# Substitutions in a nanobody against an NfeD-like domain

The target is an NfeD-like C-terminal domain-containing protein from Actinomycetes, possibly just one domain of it. Its site spans strands and loops, mixing hydrophobic and charged side chains.

Target sequence: MSDEAVIGCVGVLVIGTRGAAGPGEVLVRVRGGSETFLAWSPEPLPAGATVLVIESRGTRQVDVSAWHDPVDL

Starting nanobody: EVKLVESGGGLVQPGGSLRLSCAASGFTLSDSMLGWYRQTPGKQRDLVADIMIGGLLYYGDSVKGRFTISRDNTKNTVYLQMNSLKPEDTAVYYCARDEYGARGEEIYWGQGTQVTVSS

In silico complex, binder last:
Amino acid sequence: MSDEAVIGCVGVLVIGTRGAAGPGEVLVRVRGGSETFLAWSPEPLPAGATVLVIESRGTRQVDVSAWHDPVDL
Amino acid sequence: EVKLVESGGGLVQPGGSLRLSCAASGFTLSDSMLGWYRQTPGKQRDLVADIMIGGLLYYGDSVKGRFTISRDNTKNTVYLQMNSLKPEDTAVYYCARDEYGARGEEIYWGQGTQVTVSS
Repeated sequence: MSDEAVIGCVGVLVIGTRGAAGPGEVLVRVRGGSETFLAWSPEPLPAGATVLVIESRGTRQVDVSAWHDPVDL
Repeated sequence: EVKLVESGGGLVQPGGSLRLSCAASGFTLSDSMLGWYRQTPGKQRDLVADIMIGGLLYYGDSVKGRFTISRDNTKNTVYLQMNSLKPEDTAVYYCARDEYGARGEEIYWGQGTQVTVSS
């Protein structure tokens, strides 16, 4: 699995993250398709949130952050 | 009505195995994340294992390689196979459903099942 290919991709949380208490699940648009990963963030993010993959932990685990909708800027 | 019923706990010697079951009703298992948590007296509940909607598995570091979570959607049941049990695994084990995660929506808990690992 190429962990670097997923960094910088945008995804949507299928299951919200739980901060340090546990991961969520993110569906990431990558390589012209979609793949799912376990998602971690420092603070809980709700299901349905759009996120940016900022780092890979390997083993299909990624760190994500909230991605700002351009309309909201 | 959401209901989770754990079973399969008991007393086991170190190095032994147990299989926990969580029978779910009131929702479709394939649409939800379920997990196993455990708690010792005076401590917070710790996440042991999760099975995600998409089927990805997560294990806490202390149980990785020894425990296996699985689900049977036709029986609406989640299992936790616990191998190579250690005294540190002694706890009440809870099955839990977290419907949509992050903003403090209700987590549905079972009543718990005791696992005791002692010689």

Every structure and outcome here is computed, not measured. Numbering runs sequentially along each chain, and residues belong to the nanobody unless marked as the target's. Each round alters the parent, the best design so far.

## The hydrophobic center and its charged neighbors

Round 1 makes M to S at position 33 in CDR1 and M to W at position 52 in CDR2. M33 rests against target I15 and R18, while M52 covers target I15, P23, G24, E25 and L38. Does this sacrifice binding strength?

Result: Yes, predicted strength falls sharply, and no reliable pose emerges. Serine may leave a gap, or tryptophan may crowd the center.

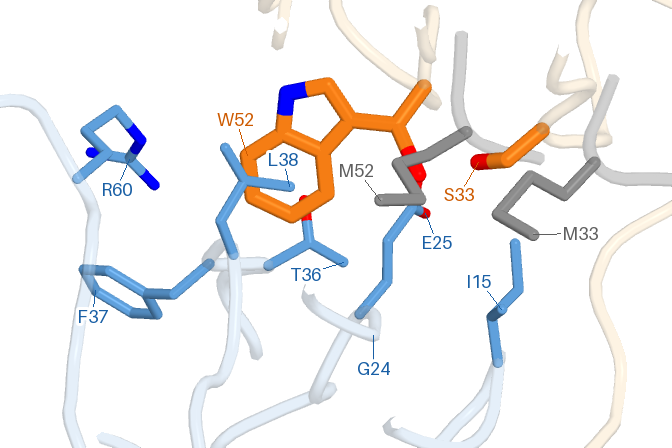
Substitutions M33S and M52W near target I15, E25 and L38, with old side chains gray, new ones orange and target residues blue. The close-ups each come from a single predicted structure, whose polar contacts are dashed; the description keeps to bonds found in a majority of the models.

Round 2 makes G to S at position 54 in CDR2 and Y to F at position 100 in CDR3. G54's backbone hydrogen-bonds to target E25; Y100 grazes target G16 and A47. Is this a stronger or weaker binder than the parent?

Result: Stronger, by prediction, and it becomes the parent. S54 keeps the backbone bond, adds a side-chain bond to target E25 and touches target T36. F100 settles against target G16 and R18, while I53 leaves target V14. A hydroxyl suits a carboxylate, but either substitution could be responsible.

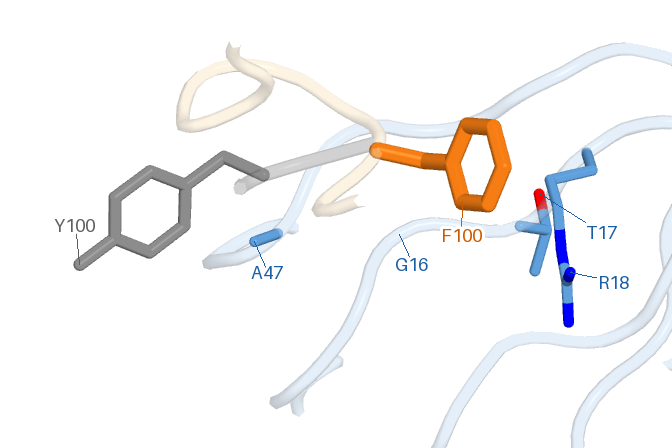
Y100F beside target G16, R18 and A47.

Round 3 makes M to R at position 52 and F to T at position 100, replacing contacts with target P23 to E25 and L38, and target G16 and R18, respectively. How does it fare against the parent?

Result: Far worse in the model, with no dependable pose. Burying a charge at position 52 is probably costly.

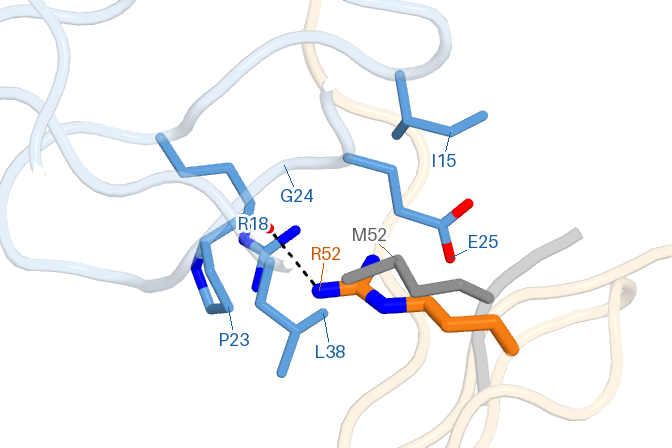
M52R among target P23, E25 and L38.

Round 4 makes D to Y at position 50 in CDR2 and F to Y at position 100. D50 forms a salt bridge with target R18, which F100 also touches. Is binding strength sacrificed?

Result: Yes, the predicted loss is large and the placement uncertain. The starting design accommodates Y100, so suspicion falls on removing the salt bridge.

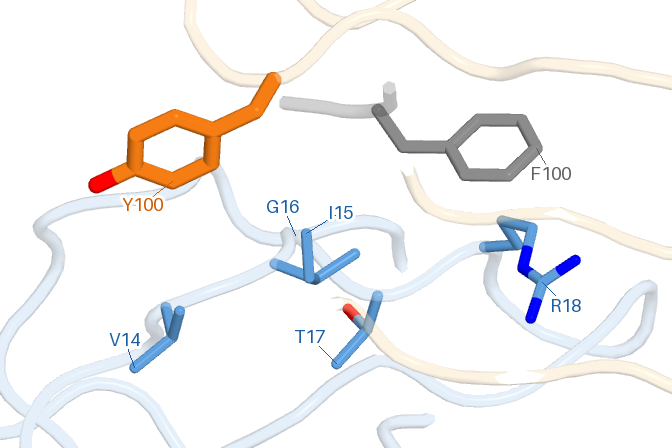
F100Y, laid onto the parent's pose, near target G16 and R18.

Round 5 makes M to W at position 33 and M to F at position 52. These methionines meet target I15 and R18, and target P23 to E25 and L38, respectively. Is the aromatic pair stronger or weaker?

Result: Weaker, as computed. The rings retain those contacts and F52 adds target I15, but I53 loses its backbone bond to target E25. Rigid bulk may displace CDR2.

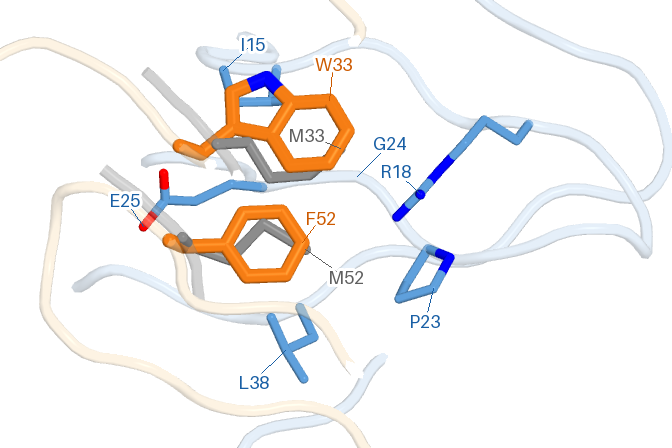
M33W and M52F near target I15, R18 and E25.

Round 6 makes M to L at position 52 and I to S at position 53. Beside the central M52, I53 touches target I15 and bonds through its backbone to target E25. How does this variant fare?

Result: Far worse, with no convincing pose predicted. Branched leucine may fit poorly, and serine offers little hydrophobic surface.

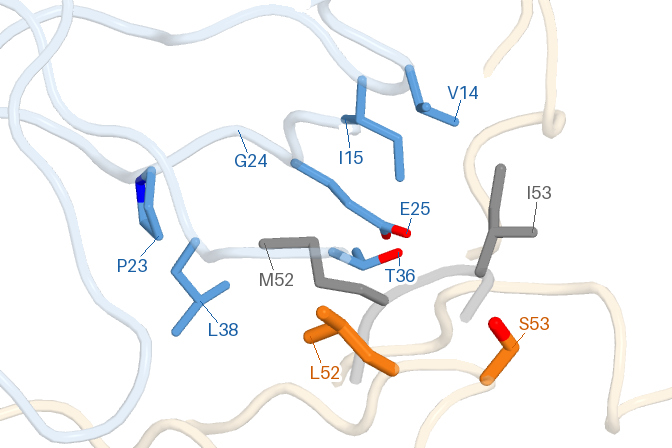
M52L and I53S near target I15, E25 and L38.

## The CDR2 flank and CDR3

Round 7 makes L to T at position 57 and F to V at position 100. L57 only brushes target L38; F100 lies against target G16 and R18. Does this cost binding strength?

Result: No, predicted strength is about preserved, and the parent stays. T57 brushes target L38 and V100 grazes target V14, suggesting the ring is dispensable.

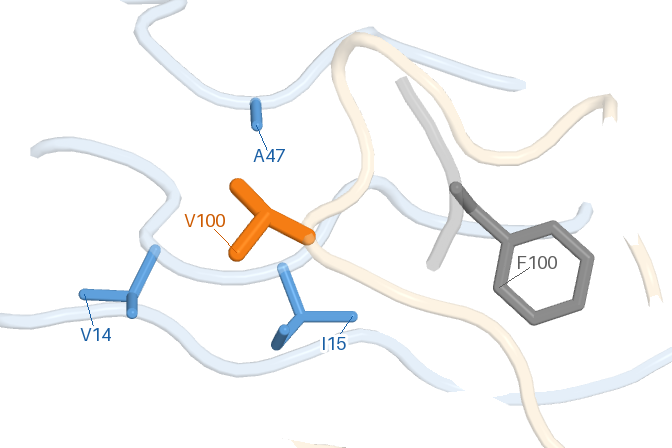
F100V near target V14, I15 and A47, with the parent laid onto the new pose.

Round 8 makes S to Y at position 54 and Y to Q at position 58. S54 bonds to target E25, and Y58 lies across target P23, L38 and W40. Is the variant stronger or weaker?

Result: Much weaker by prediction, without a trustworthy pose. Glutamine probably cannot replace a ring on that hydrophobic patch.

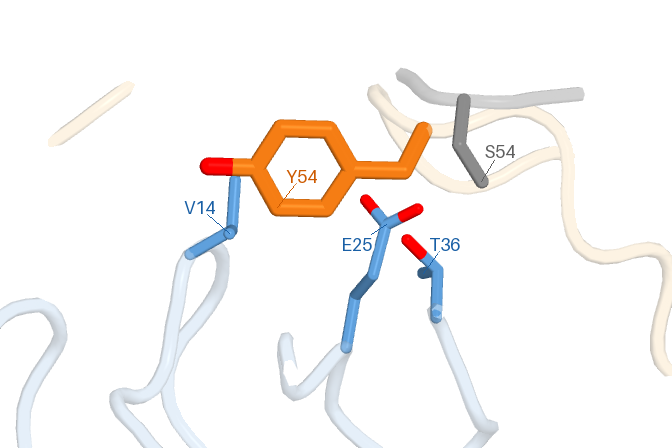
S54Y, laid onto the parent's pose, near target V14, E25 and T36.

Round 9 makes F to V at position 100 and G to T at position 101. F100 contacts target G16 and R18; G101 skims target P46 and A47. How does this pair fare?

Result: Better in the model, making it the parent. V100 now rests on target P46 and A47, while T101 has no consistent contact. Since V100 brings no gain in round 7, threonine may help by shaping the loop.

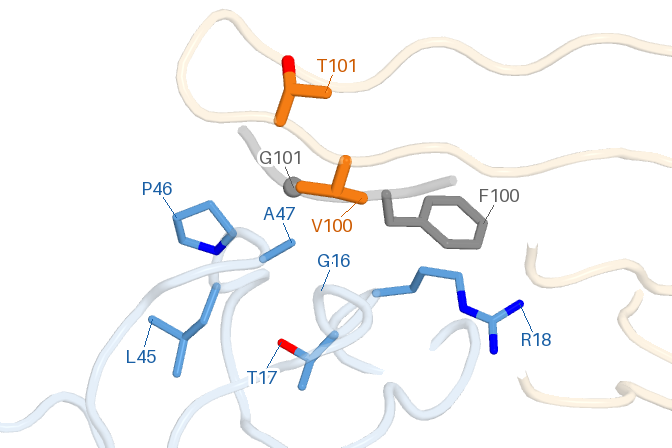
F100V and G101T near target R18, P46 and A47.

Round 10 makes L to M at position 57 and Y to K at position 58. L57 grazes target L38; Y58 covers target P23, L38 and W40. Is strength sacrificed?

Result: Yes, predicted strength drops steeply, and the pose changes. M57 brushes target T36, while K58 pairs with target E35 but presses against the like-charged target R60. A new salt bridge apparently cannot repay the lost aromatic packing.

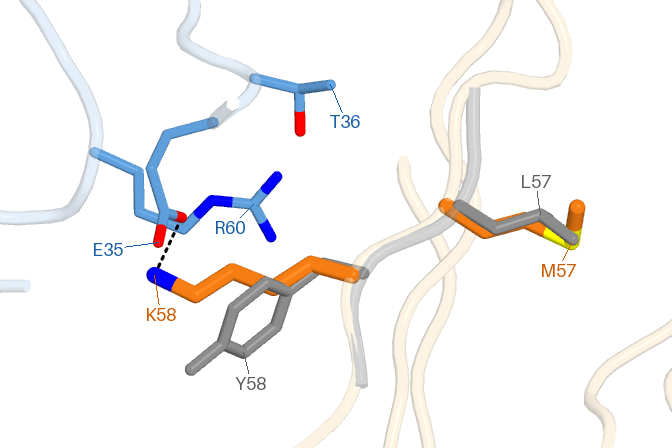
L57M and Y58K near target E35, T36 and R60, with the parent laid onto the new pose.

## Around target I15 and R18

Round 11 makes M to W at position 33 and D to Q at position 98 in CDR3. M33 meets target I15 and R18; D98 scarcely reaches that arginine. Is this binder stronger or weaker?

Result: Far weaker, as modelled. W33 keeps the contacts and Q98 hydrogen-bonds to target R18, while S54 leaves target T36. These contacts do not explain so large a loss.

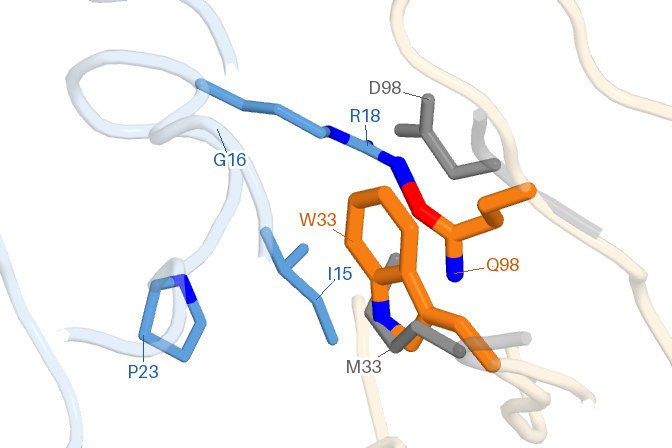
M33W and D98Q beside target I15 and R18.

Round 12 makes M to V at position 33 and D to E at position 98, replacing the same neighbors of target R18. How does it fare?

Result: Worse, by prediction. V33 keeps only target I15, and E98 merely skims target I15 and R18. Valine seems too short to reach the arginine.

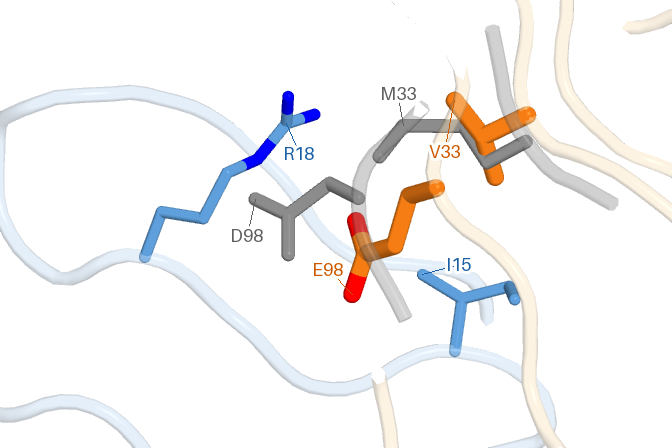
M33V and D98E beside target I15 and R18.

Round 13 makes I to Y at position 53 and D to Y at position 98. I53 contacts target I15 and E25; D98 grazes target R18. Do the tyrosines sacrifice strength?

Result: Yes, computed strength falls. Y53 adds target V14, Y98 hydrogen-bonds to target R18, and E105 bonds to target A47's backbone. However, M33 loses target R18, perhaps displaced by Y98.

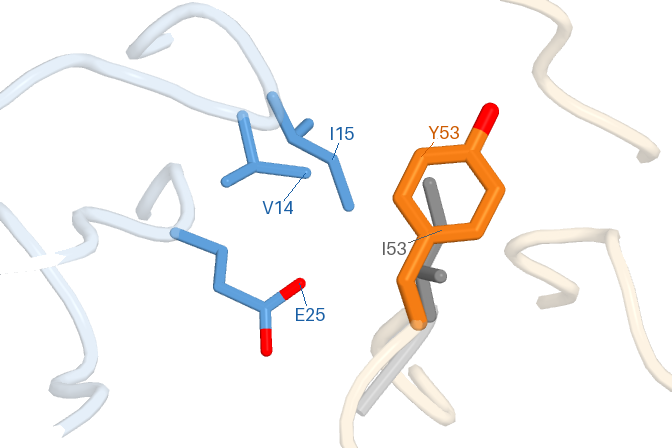
I53Y near target V14, I15 and E25.

## The target's strands and adjoining loops

Round 14 makes S to T at position 54 and L to G at position 56. S54 engages target E25 and T36; L56 spans target T36, F37, L38 and R60. Is the variant stronger or weaker?

Result: Much weaker in prediction, with no settled pose. Glycine removes a broad hydrophobic contact, the likelier cause.

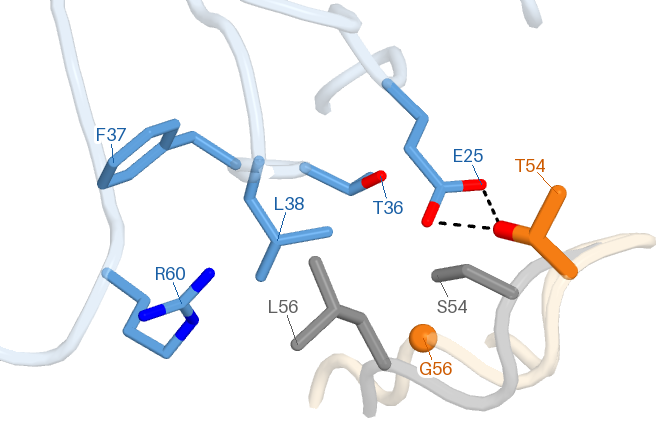
S54T and L56G near target E25, T36, F37 and L38.

Round 15 makes S to R at position 54 and Y to L at position 58, replacing the hydroxyl on target E25 and the ring on target P23, L38 and W40. How does this fare?

Result: Far worse, with no credible computed pose. Arginine may be too long, or leucine a poor substitute for a flat ring.

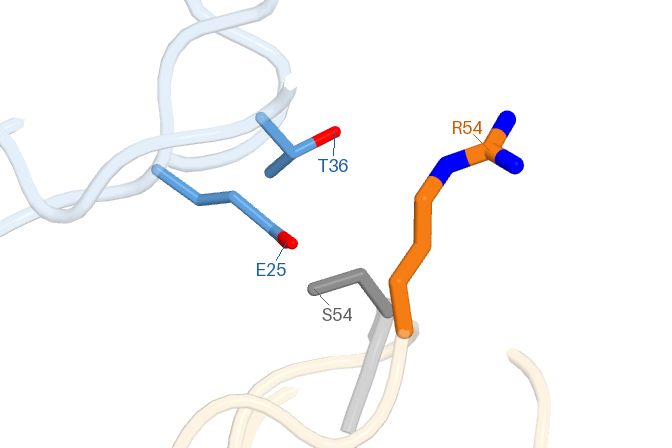
S54R, laid onto the parent's pose, near target E25 and T36.

Round 16 makes M to W at position 33 and V to G at position 100. M33 touches target I15 and R18; V100 touches target P46 and A47. Does this give up strength?

Result: Yes, a great deal by prediction. W33 retains the contacts and M52 gains target I15, but G100 only skims target A47. Lost loop packing and tryptophan's bulk may both contribute.

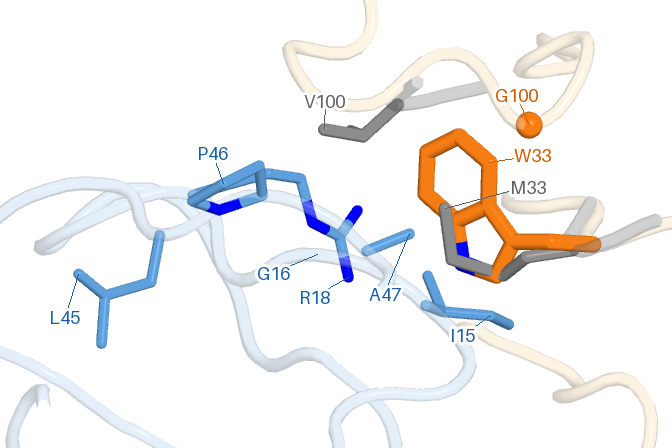
M33W and V100G near target I15, R18, P46 and A47.

Round 17 makes D to Y at position 50 and Y to F at position 58. D50 pairs with target R18; Y58 covers target P23, L38 and W40. Is this stronger or weaker?

Result: Far weaker as predicted, with its placement unresolved. Phenylalanine preserves the ring, so the missing salt bridge is again the suspect.

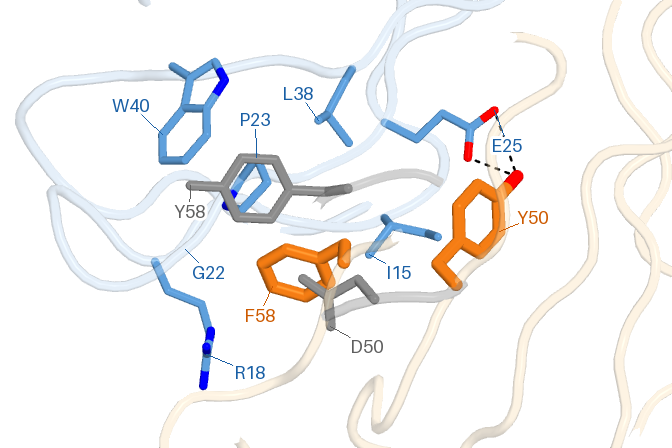
D50Y and Y58F near target R18, P23, L38 and W40.

Round 18 makes I to L at position 53 and S to Y at position 54. The old residues touch target I15 and T36, respectively, and both bond to target E25. How does the variant fare?

Result: About equally in the model, so the parent stays. Both keep their backbone bonds and gain target V14, while M33 loses target R18. Added packing may offset serine's lost bond, which points to position 58 as the problem in round 8.

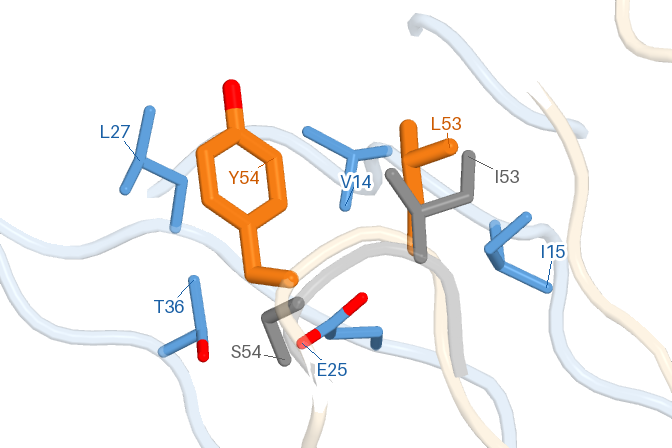
I53L and S54Y near target V14, E25 and T36.

Round 19 makes V to L at position 100 and E to R at position 105, both in CDR3. V100 rests on target P46 and A47; E105 has no lasting contact. Is strength sacrificed?

Result: No, predicted strength improves, and both substitutions are kept. L100 lies along target P44, L45 and P46 and bonds backbone to backbone with target A47, while M52 regains target I15. Leucine's reach probably helps, though R105, also without lasting contact, could act indirectly.

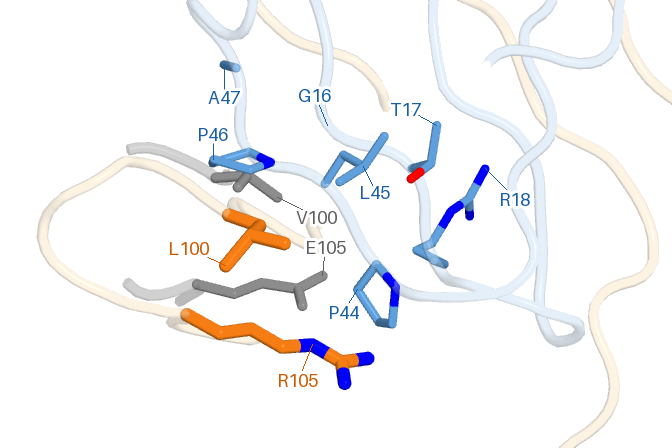
V100L and E105R with target P44, L45, P46 and A47.

## The whole interface

The best design, from round 19, carries S54, L100, T101 and R105. It has a confidently modelled interface and is predicted to bind far better than the start.

Its sequence: EVKLVESGGGLVQPGGSLRLSCAASGFTLSDSMLGWYRQTPGKQRDLVADIMISGLLYYGDSVKGRFTISRDNTKNTVYLQMNSLKPEDTAVYYCARDELTARGREIYWGQGTQVTVSS

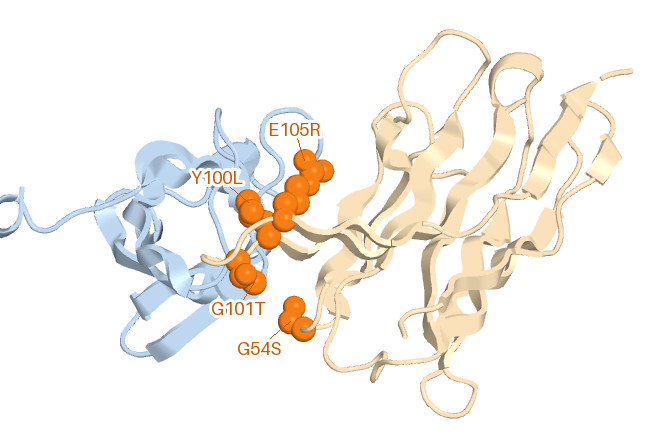
The final complex, with the target pale blue, the binder pale orange and side chains differing from the start as orange spheres.

What does this target want? The predictions favor an acidic D50 against target R18, supported by a hydrogen bond from framework Y37, and flexible methionines at positions 33 and 52. They favor hydrophobic L56 on the target's strand, an aromatic ring at position 58, and backbone bonds from positions 53 and 54 to target E25, with a hydrophobic side chain at 53 and serine or tyrosine at 54. At position 100, they favor an aliphatic side chain reaching the loop around target P46.

Because substitutions come in pairs, individual blame remains an inference. Still, the predictions argue against removing D50's charge, placing tryptophan at 33, adding bulk or charge at 52, or stripping hydrophobic surface from 56 or 58.